# Designing a minibinder for a peptidase M15A C-terminal domain-containing protein

The target is a peptidase M15A C-terminal domain-containing protein from a Gammaproteobacteria bacterium, and the sequence used here may be one domain of it.

Target sequence: MSERLSKNFTVDELKCPCCGECKMDAGFITILQSIRTDLGVRFSAVKGGGYRCASYNGSTTGAHVEGKAIDPDLPREYYFRFMELGIKHGLTGIGVKNKGGKFQIHGDSADQIDGKRPRPWIWTY

Starting binder, 90 residues: QSEVDKNIEYNMKDFKEVEELYRKDDISAEDRQLLLQVIFLKVLYVLKLKGDEKNLKKLEELKKEFKKVAAELDEKKFKEIKDKGIELLK

The site includes a target helix bearing R76, F80, M83, E84 and I87, strand residues such as V96, F103, I122 and T124, and loop residues such as Q112 and P120. The binder meets it with helices 1 and 2 and a little of helix 3.

All structures and binding changes here are computed from models of the interface, and none is measured. Each step swaps binder residues in the running best and is compared with that design.

## Step 1

E17->G/E30->T/F40->L leaves predicted binding about the same, and the starting design remains the running best. Position 17 on helix 1 only grazes target T124 before and after. On helix 2, T30 replaces packing against target R76 with a backbone hydrogen bond to it, while L40 loses the contact with target F80. These original side chains seem dispensable, although opposing effects could cancel.

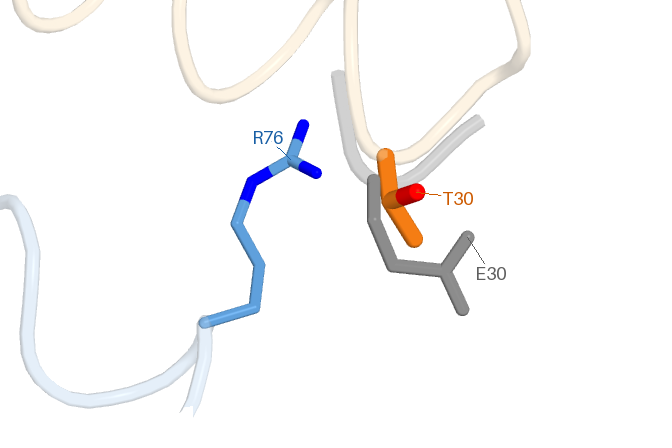
E30->T beside target R76, with the old side chain in gray, the new one in orange and target residues in blue. Dashes in these pictures mark polar contacts in a single prediction; the description keeps to bonds found in a majority of the models.

## Step 2

Y10->I/K48->W is far inferior by the score and is discarded. Originally, Y10 on helix 1 rests on target P118, and K48 on helix 2 rests on target I87. The variant cannot be placed reliably on the target, so there are no new contacts to interpret. A bulky tryptophan may not fit at 48, but neither swap is tested alone.

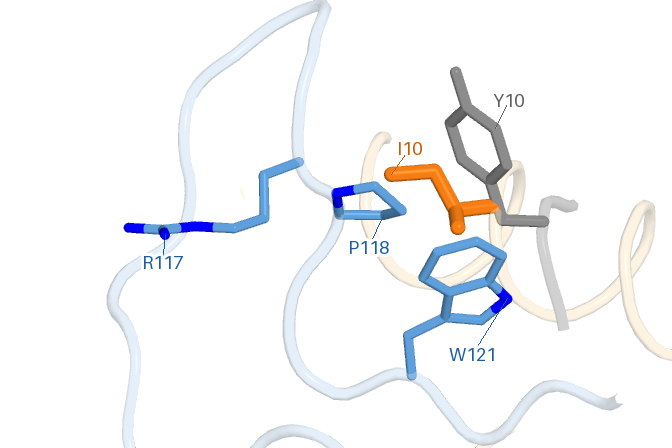
Y10->I laid onto the earlier design's pose, with target R117, P118 and W121.

## Step 3

With D5->E/Q37->E, predicted affinity increases, and the variant becomes the running best. Position 5 on helix 1 makes no lasting contact with the target in either form. On helix 2, E37 keeps the glutamine's packing on target F80 and adds a salt bridge to target R76, which binder D31 stops pairing with. Glutamate offers nearly the same shape plus a complementary charge, making it the likelier source of the gain.

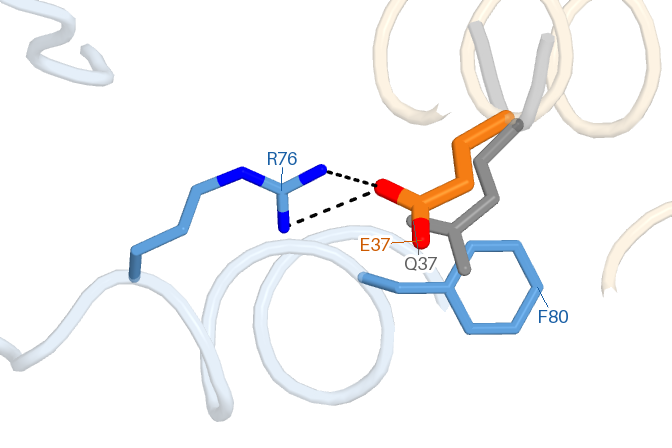
Q37->E with target R76 and F80.

## Step 4

E37->F/K42->W gives a predicted loss and is not kept. F37 still lies against target F80 but cannot form the salt bridge to target R76. Further along helix 2, K42 packs against target I122 and hydrogen-bonds to its backbone, whereas W42 hardly reaches it. Each swap removes a polar interaction, so either could be responsible.

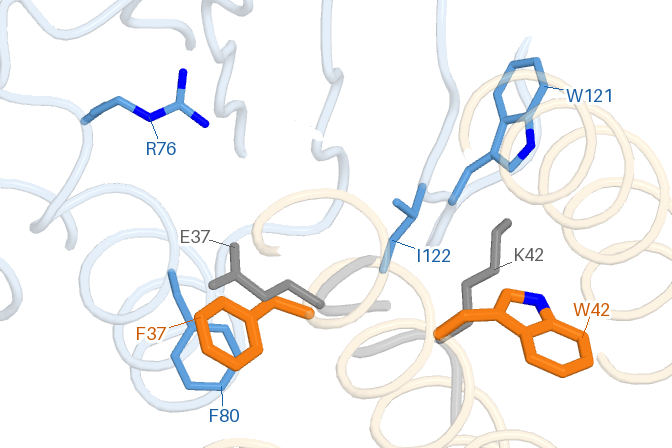
E37->F/K42->W with target R76, F80, W121 and I122.

## Step 5

Predicted binding is weaker with L34->F/L44->I, so the running best stands. L34 on helix 2 sits against target R76, V96 and F103, and the phenylalanine extends this to target Y79 and M83. The branched I44, however, largely loses the leucine's hold on target I87, and binder F40 leaves target F80. The wider reach at 34 may come at the expense of fit along the helix.

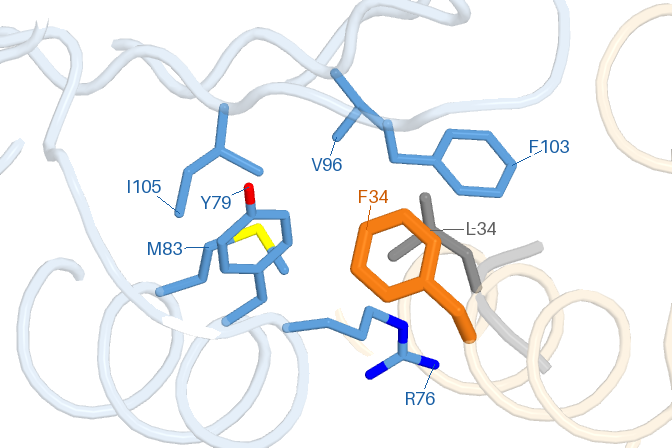
L34->F with target R76, Y79, M83, V96 and F103.

## Step 6

K63->E alone is predicted to be damaging and is dropped. K63 on helix 3 packs on target F80 and forms a salt bridge with target E84, though it also lies near the positive target R81. Glutamate keeps the packing but puts a negative charge beside target E84. Turning that attraction into repulsion probably explains the loss.

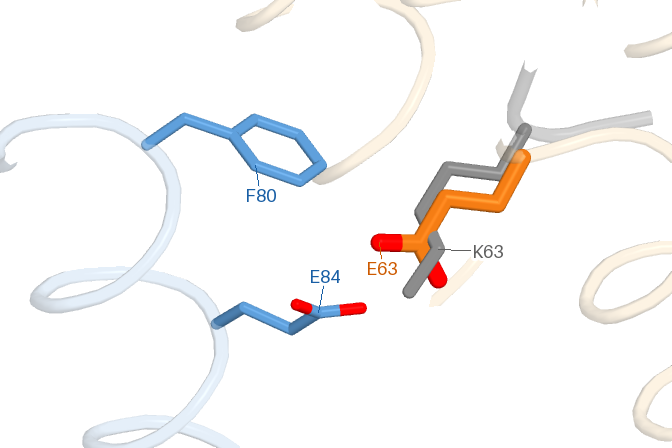
K63->E with target F80 and E84.

## Step 7

Y10->S/L41->V is predicted to be tolerated, with no clear gain, and is not carried forward. S10 retains little of the tyrosine's packing on target P118 and W121. In the middle of helix 2, V41 keeps target F80 and M83, gives up target E84 and I87, and picks up target I122. A smaller nonpolar residue apparently serves here. The tolerance of serine at 10 also shifts suspicion in step 2 toward W48, without settling it.

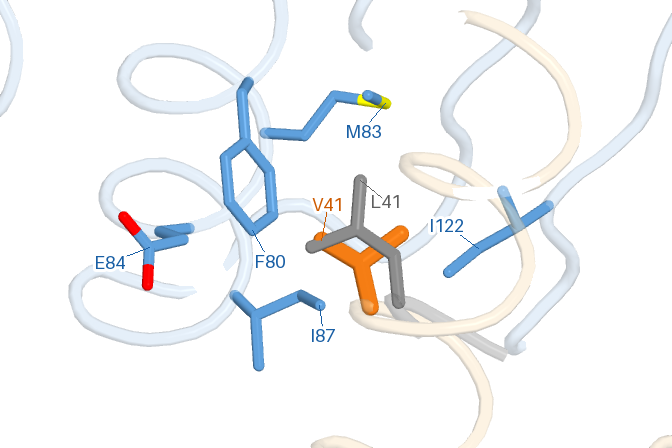
L41->V with target F80, M83, E84, I87 and I122.

## Step 8

K42->Y/L44->G brings a large predicted loss and is rejected. Y42 packs on target I122 without the lysine's hydrogen bond, and G44 has no side chain to cover target I87. The binder shifts on the target, and its E37 loses the salt bridge to target R76. Glycine also tends to destabilize helices, which could add to the harm.

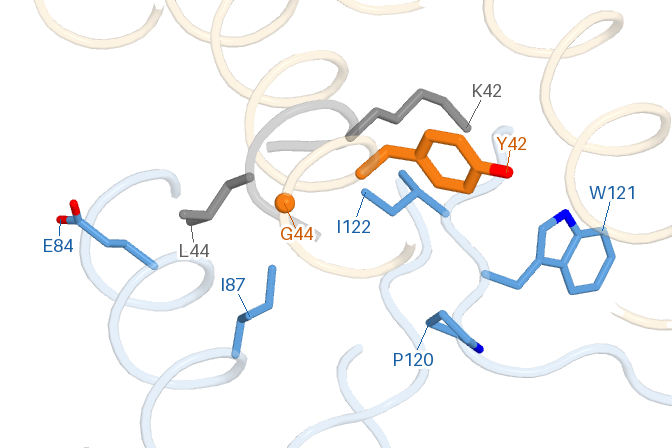
K42->Y/L44->G with target E84, I87, P120, W121 and I122.

## Step 9

Predicted affinity decreases sharply with D14->F/E30->W/L34->Y, and the running best is unchanged. On helix 1, position 14 trades faint contact with target W121 and I122 for faint contact with target T124. W30 settles on target F103, and Y34 reaches target Y79 and M83, as F34 did. Binder V38 loses target T124, but otherwise the contacts do little to explain so large a drop. Crowding by the new rings is one possibility.

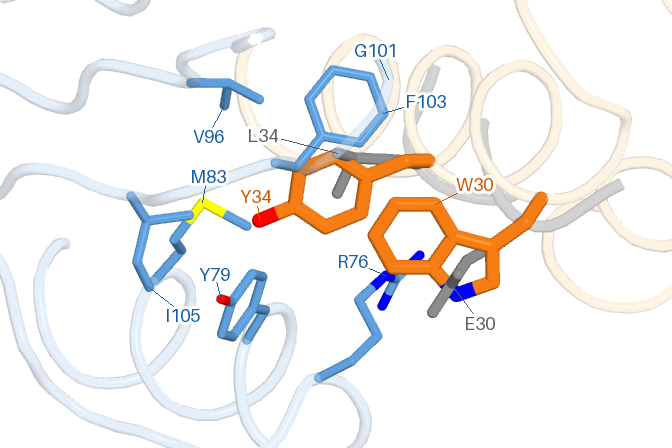
E30->W/L34->Y with target R76, Y79, M83, V96 and F103.

## Step 10

F40->W/K42->R scores about level with the running best, which stays in place. W40 lies on target F80 as the phenylalanine did. R42 preserves both the packing on target I122 and the hydrogen bond to its backbone, suggesting that another long, flexible, positive donor can replace lysine. Binder V38 again loses target T124, so that contact does not look essential.

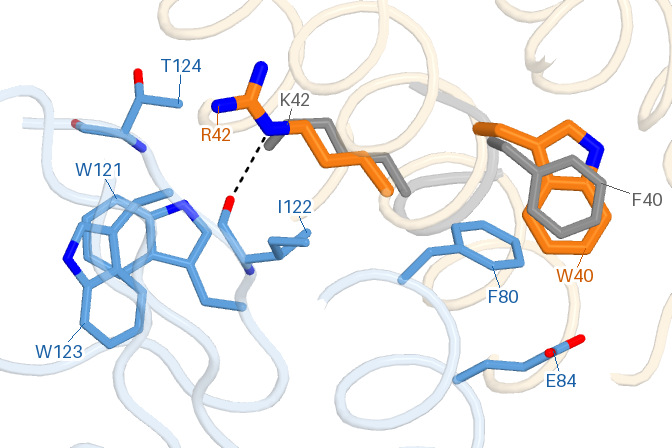
F40->W/K42->R with target F80, E84, I122 and T124.

## Step 11

E30->I/L34->D/Y45->I is inferior by the score and is set aside. I30 gains a backbone hydrogen bond to target R76, and D34 forms a salt bridge with that arginine but leaves target V96. On helix 2, I45 keeps target I87, P120 and I122, yet loses the tyrosine's packing on target T92 and its hydrogen bond to the target L91 backbone. That lost bond and a charge near nonpolar target F103 are both plausible costs.

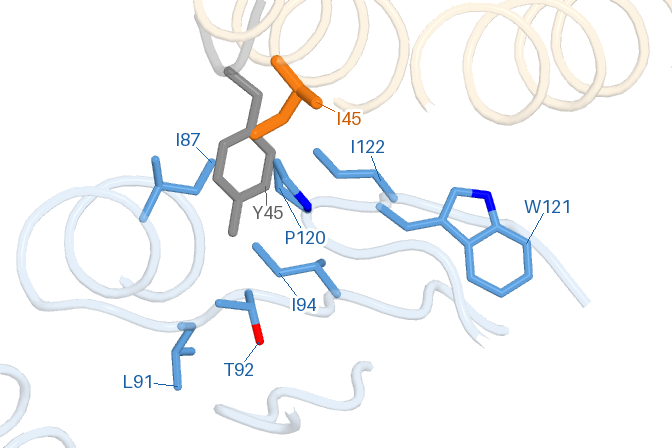
Y45->I with target I87, L91, T92, P120 and I122.

## Step 12

E37->M/K42->Y makes predicted binding much weaker and is not adopted. M37 retains target F80 but has no charge to pair with target R76. Y42 only brushes target I122 and makes no hydrogen bond to it, while binder V38 loses target V96 and T124. As in step 4, hydrophobic replacements do not seem to make up for these polar interactions.

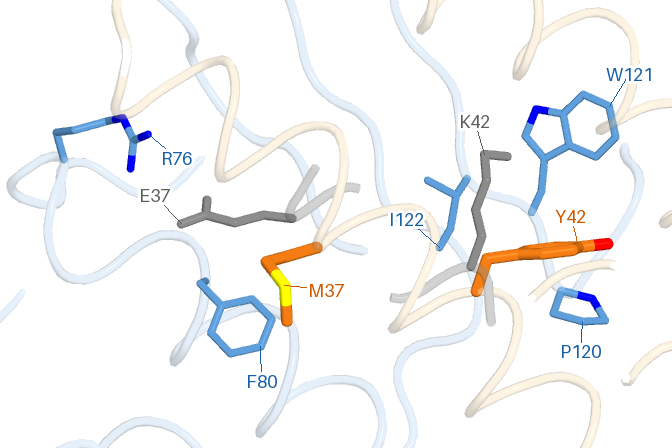
E37->M/K42->Y with target R76, F80, P120, W121 and I122.

## Step 13

K42->F by itself causes a large predicted loss and is discarded. The ring cannot donate a hydrogen bond to the target I122 backbone and scarcely touches that residue. This step isolates position 42. Tryptophan, tyrosine and phenylalanine all lose the bond and appear only in poorer designs, whereas arginine keeps it, so a donor with the right reach seems to be needed.

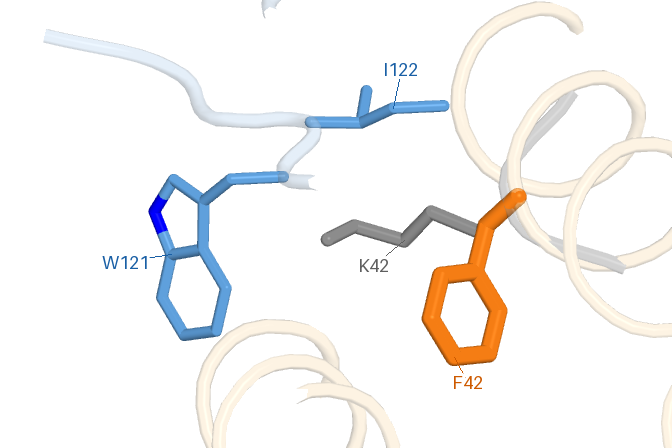
K42->F with target W121 and I122.

## Step 14

L41->Q is predicted to be highly damaging, and leucine stays. Glutamine touches target I87 and I122 but loses the leucine's packing on target F80, M83 and E84. A polar amide is probably costly to bury on this largely nonpolar surface. The tolerated valine of step 7 kept target F80 and M83, which points to those as the important partners.

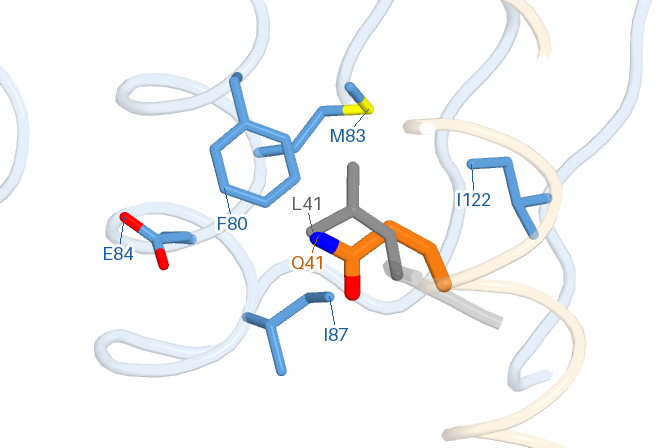
L41->Q with target F80, M83, E84, I87 and I122.

## Step 15

N7->R/L21->K/F66->Y is predicted to be advantageous, and all three swaps enter the running best. On helix 1, R7 keeps the hydrogen bond to target Q112 and the packing on target P120, but loses the bond to the target R119 backbone. K21 hydrogen-bonds to target T124, which leucine only skimmed. On helix 3, Y66 packs on target F80, where phenylalanine had no lasting contact. The new contacts at 21 and 66 may both help, but their effects cannot be separated.

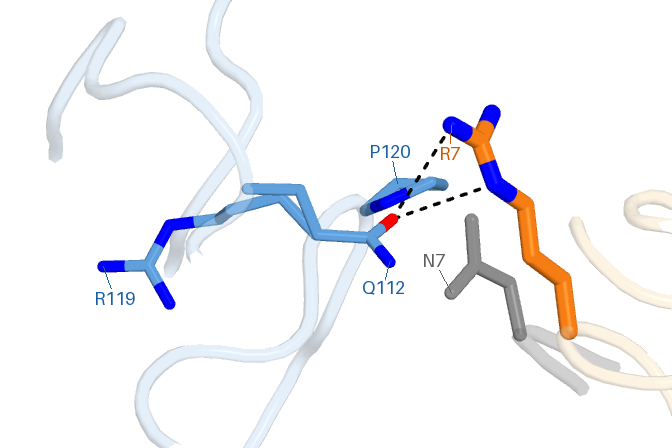
N7->R with target Q112, R119 and P120.

## Step 16

L41->M yields a predicted gain and becomes part of the running best. In the preceding design, L41 contacts target F80, M83, I87 and I122. Methionine keeps them all and also reaches target E84. Its longer, unbranched chain probably follows the surface better while remaining nonpolar.

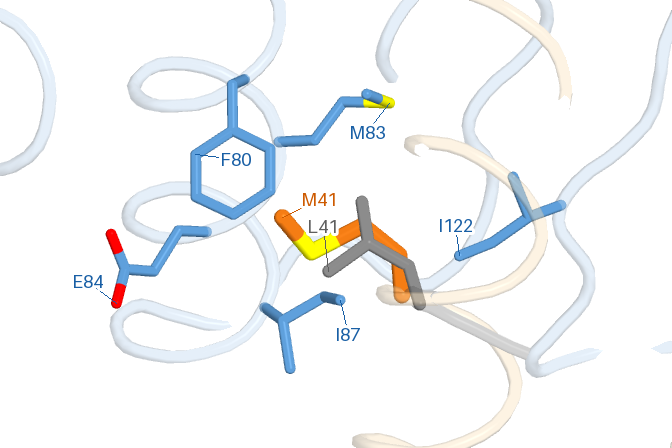
L41->M with target F80, M83, E84, I87 and I122.

## Step 17

With L34->V/M41->L, predicted affinity decreases steeply, and the variant is rejected. The shorter V34 keeps target R76 and F103 but loses target V96, which binder V38 now touches. L41 gives up target E84 again. Undoing step 16 should explain part of the drop, and its size suggests that valine at 34 adds a cost.

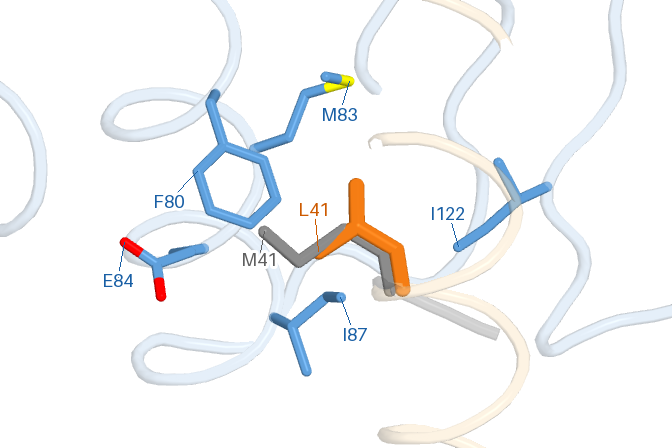
M41->L with target F80, M83, E84, I87 and I122.

## Final design

The overall best is the design from step 16, carrying D5->E/N7->R/L21->K/Q37->E/L41->M/F66->Y. It is far superior to the start by the score, and its interface is modelled with confidence.

Final sequence: QSEVEKRIEYNMKDFKEVEEKYRKDDISAEDRQLLLEVIFMKVLYVLKLKGDEKNLKKLEELKKEYKKVAAELDEKKFKEIKDKGIELLK

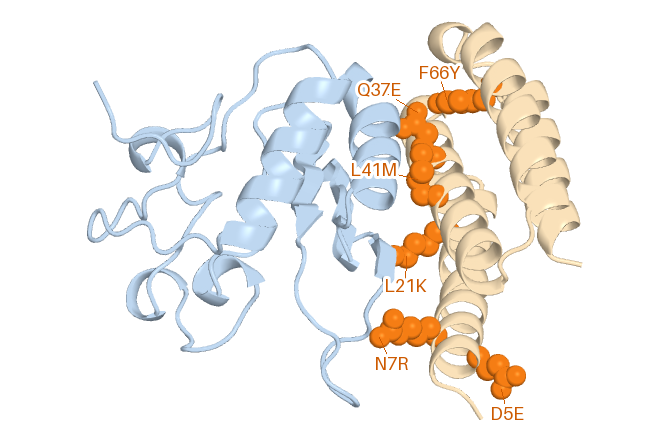
The final complex, with the target in pale blue, the binder in pale orange and side chains that differ from the start as orange spheres.

## What the target wants from a binder

The predictions favor a nonpolar core on binder helix 2. Position 41 needs a hydrophobic side chain against target F80 and M83, with methionine the best of those tried. Leucine is the supported choice at 34, against target V96 and F103, and at 44, against target I87, although alternatives were tested only alongside other swaps.

Around that core, the predictions favor specific polar partners. The clearest are lysine or arginine at binder 42 for the target I122 backbone, and lysine at binder 63 for target E84. With less direct evidence, they also favor binder E37 for target R76 and binder Y45 for the target L91 backbone. Binder R7, K21 and Y66 are supported as a group, while positions 10 and 40 look more permissive.

The swaps to avoid, by these predictions, are an aromatic ring at binder 42, glutamine at 41 and a negative charge at 63. Tryptophan at 48, glycine at 44 and rings at 34 are also suspect, since a side chain that touches more of this target does not necessarily improve predicted binding.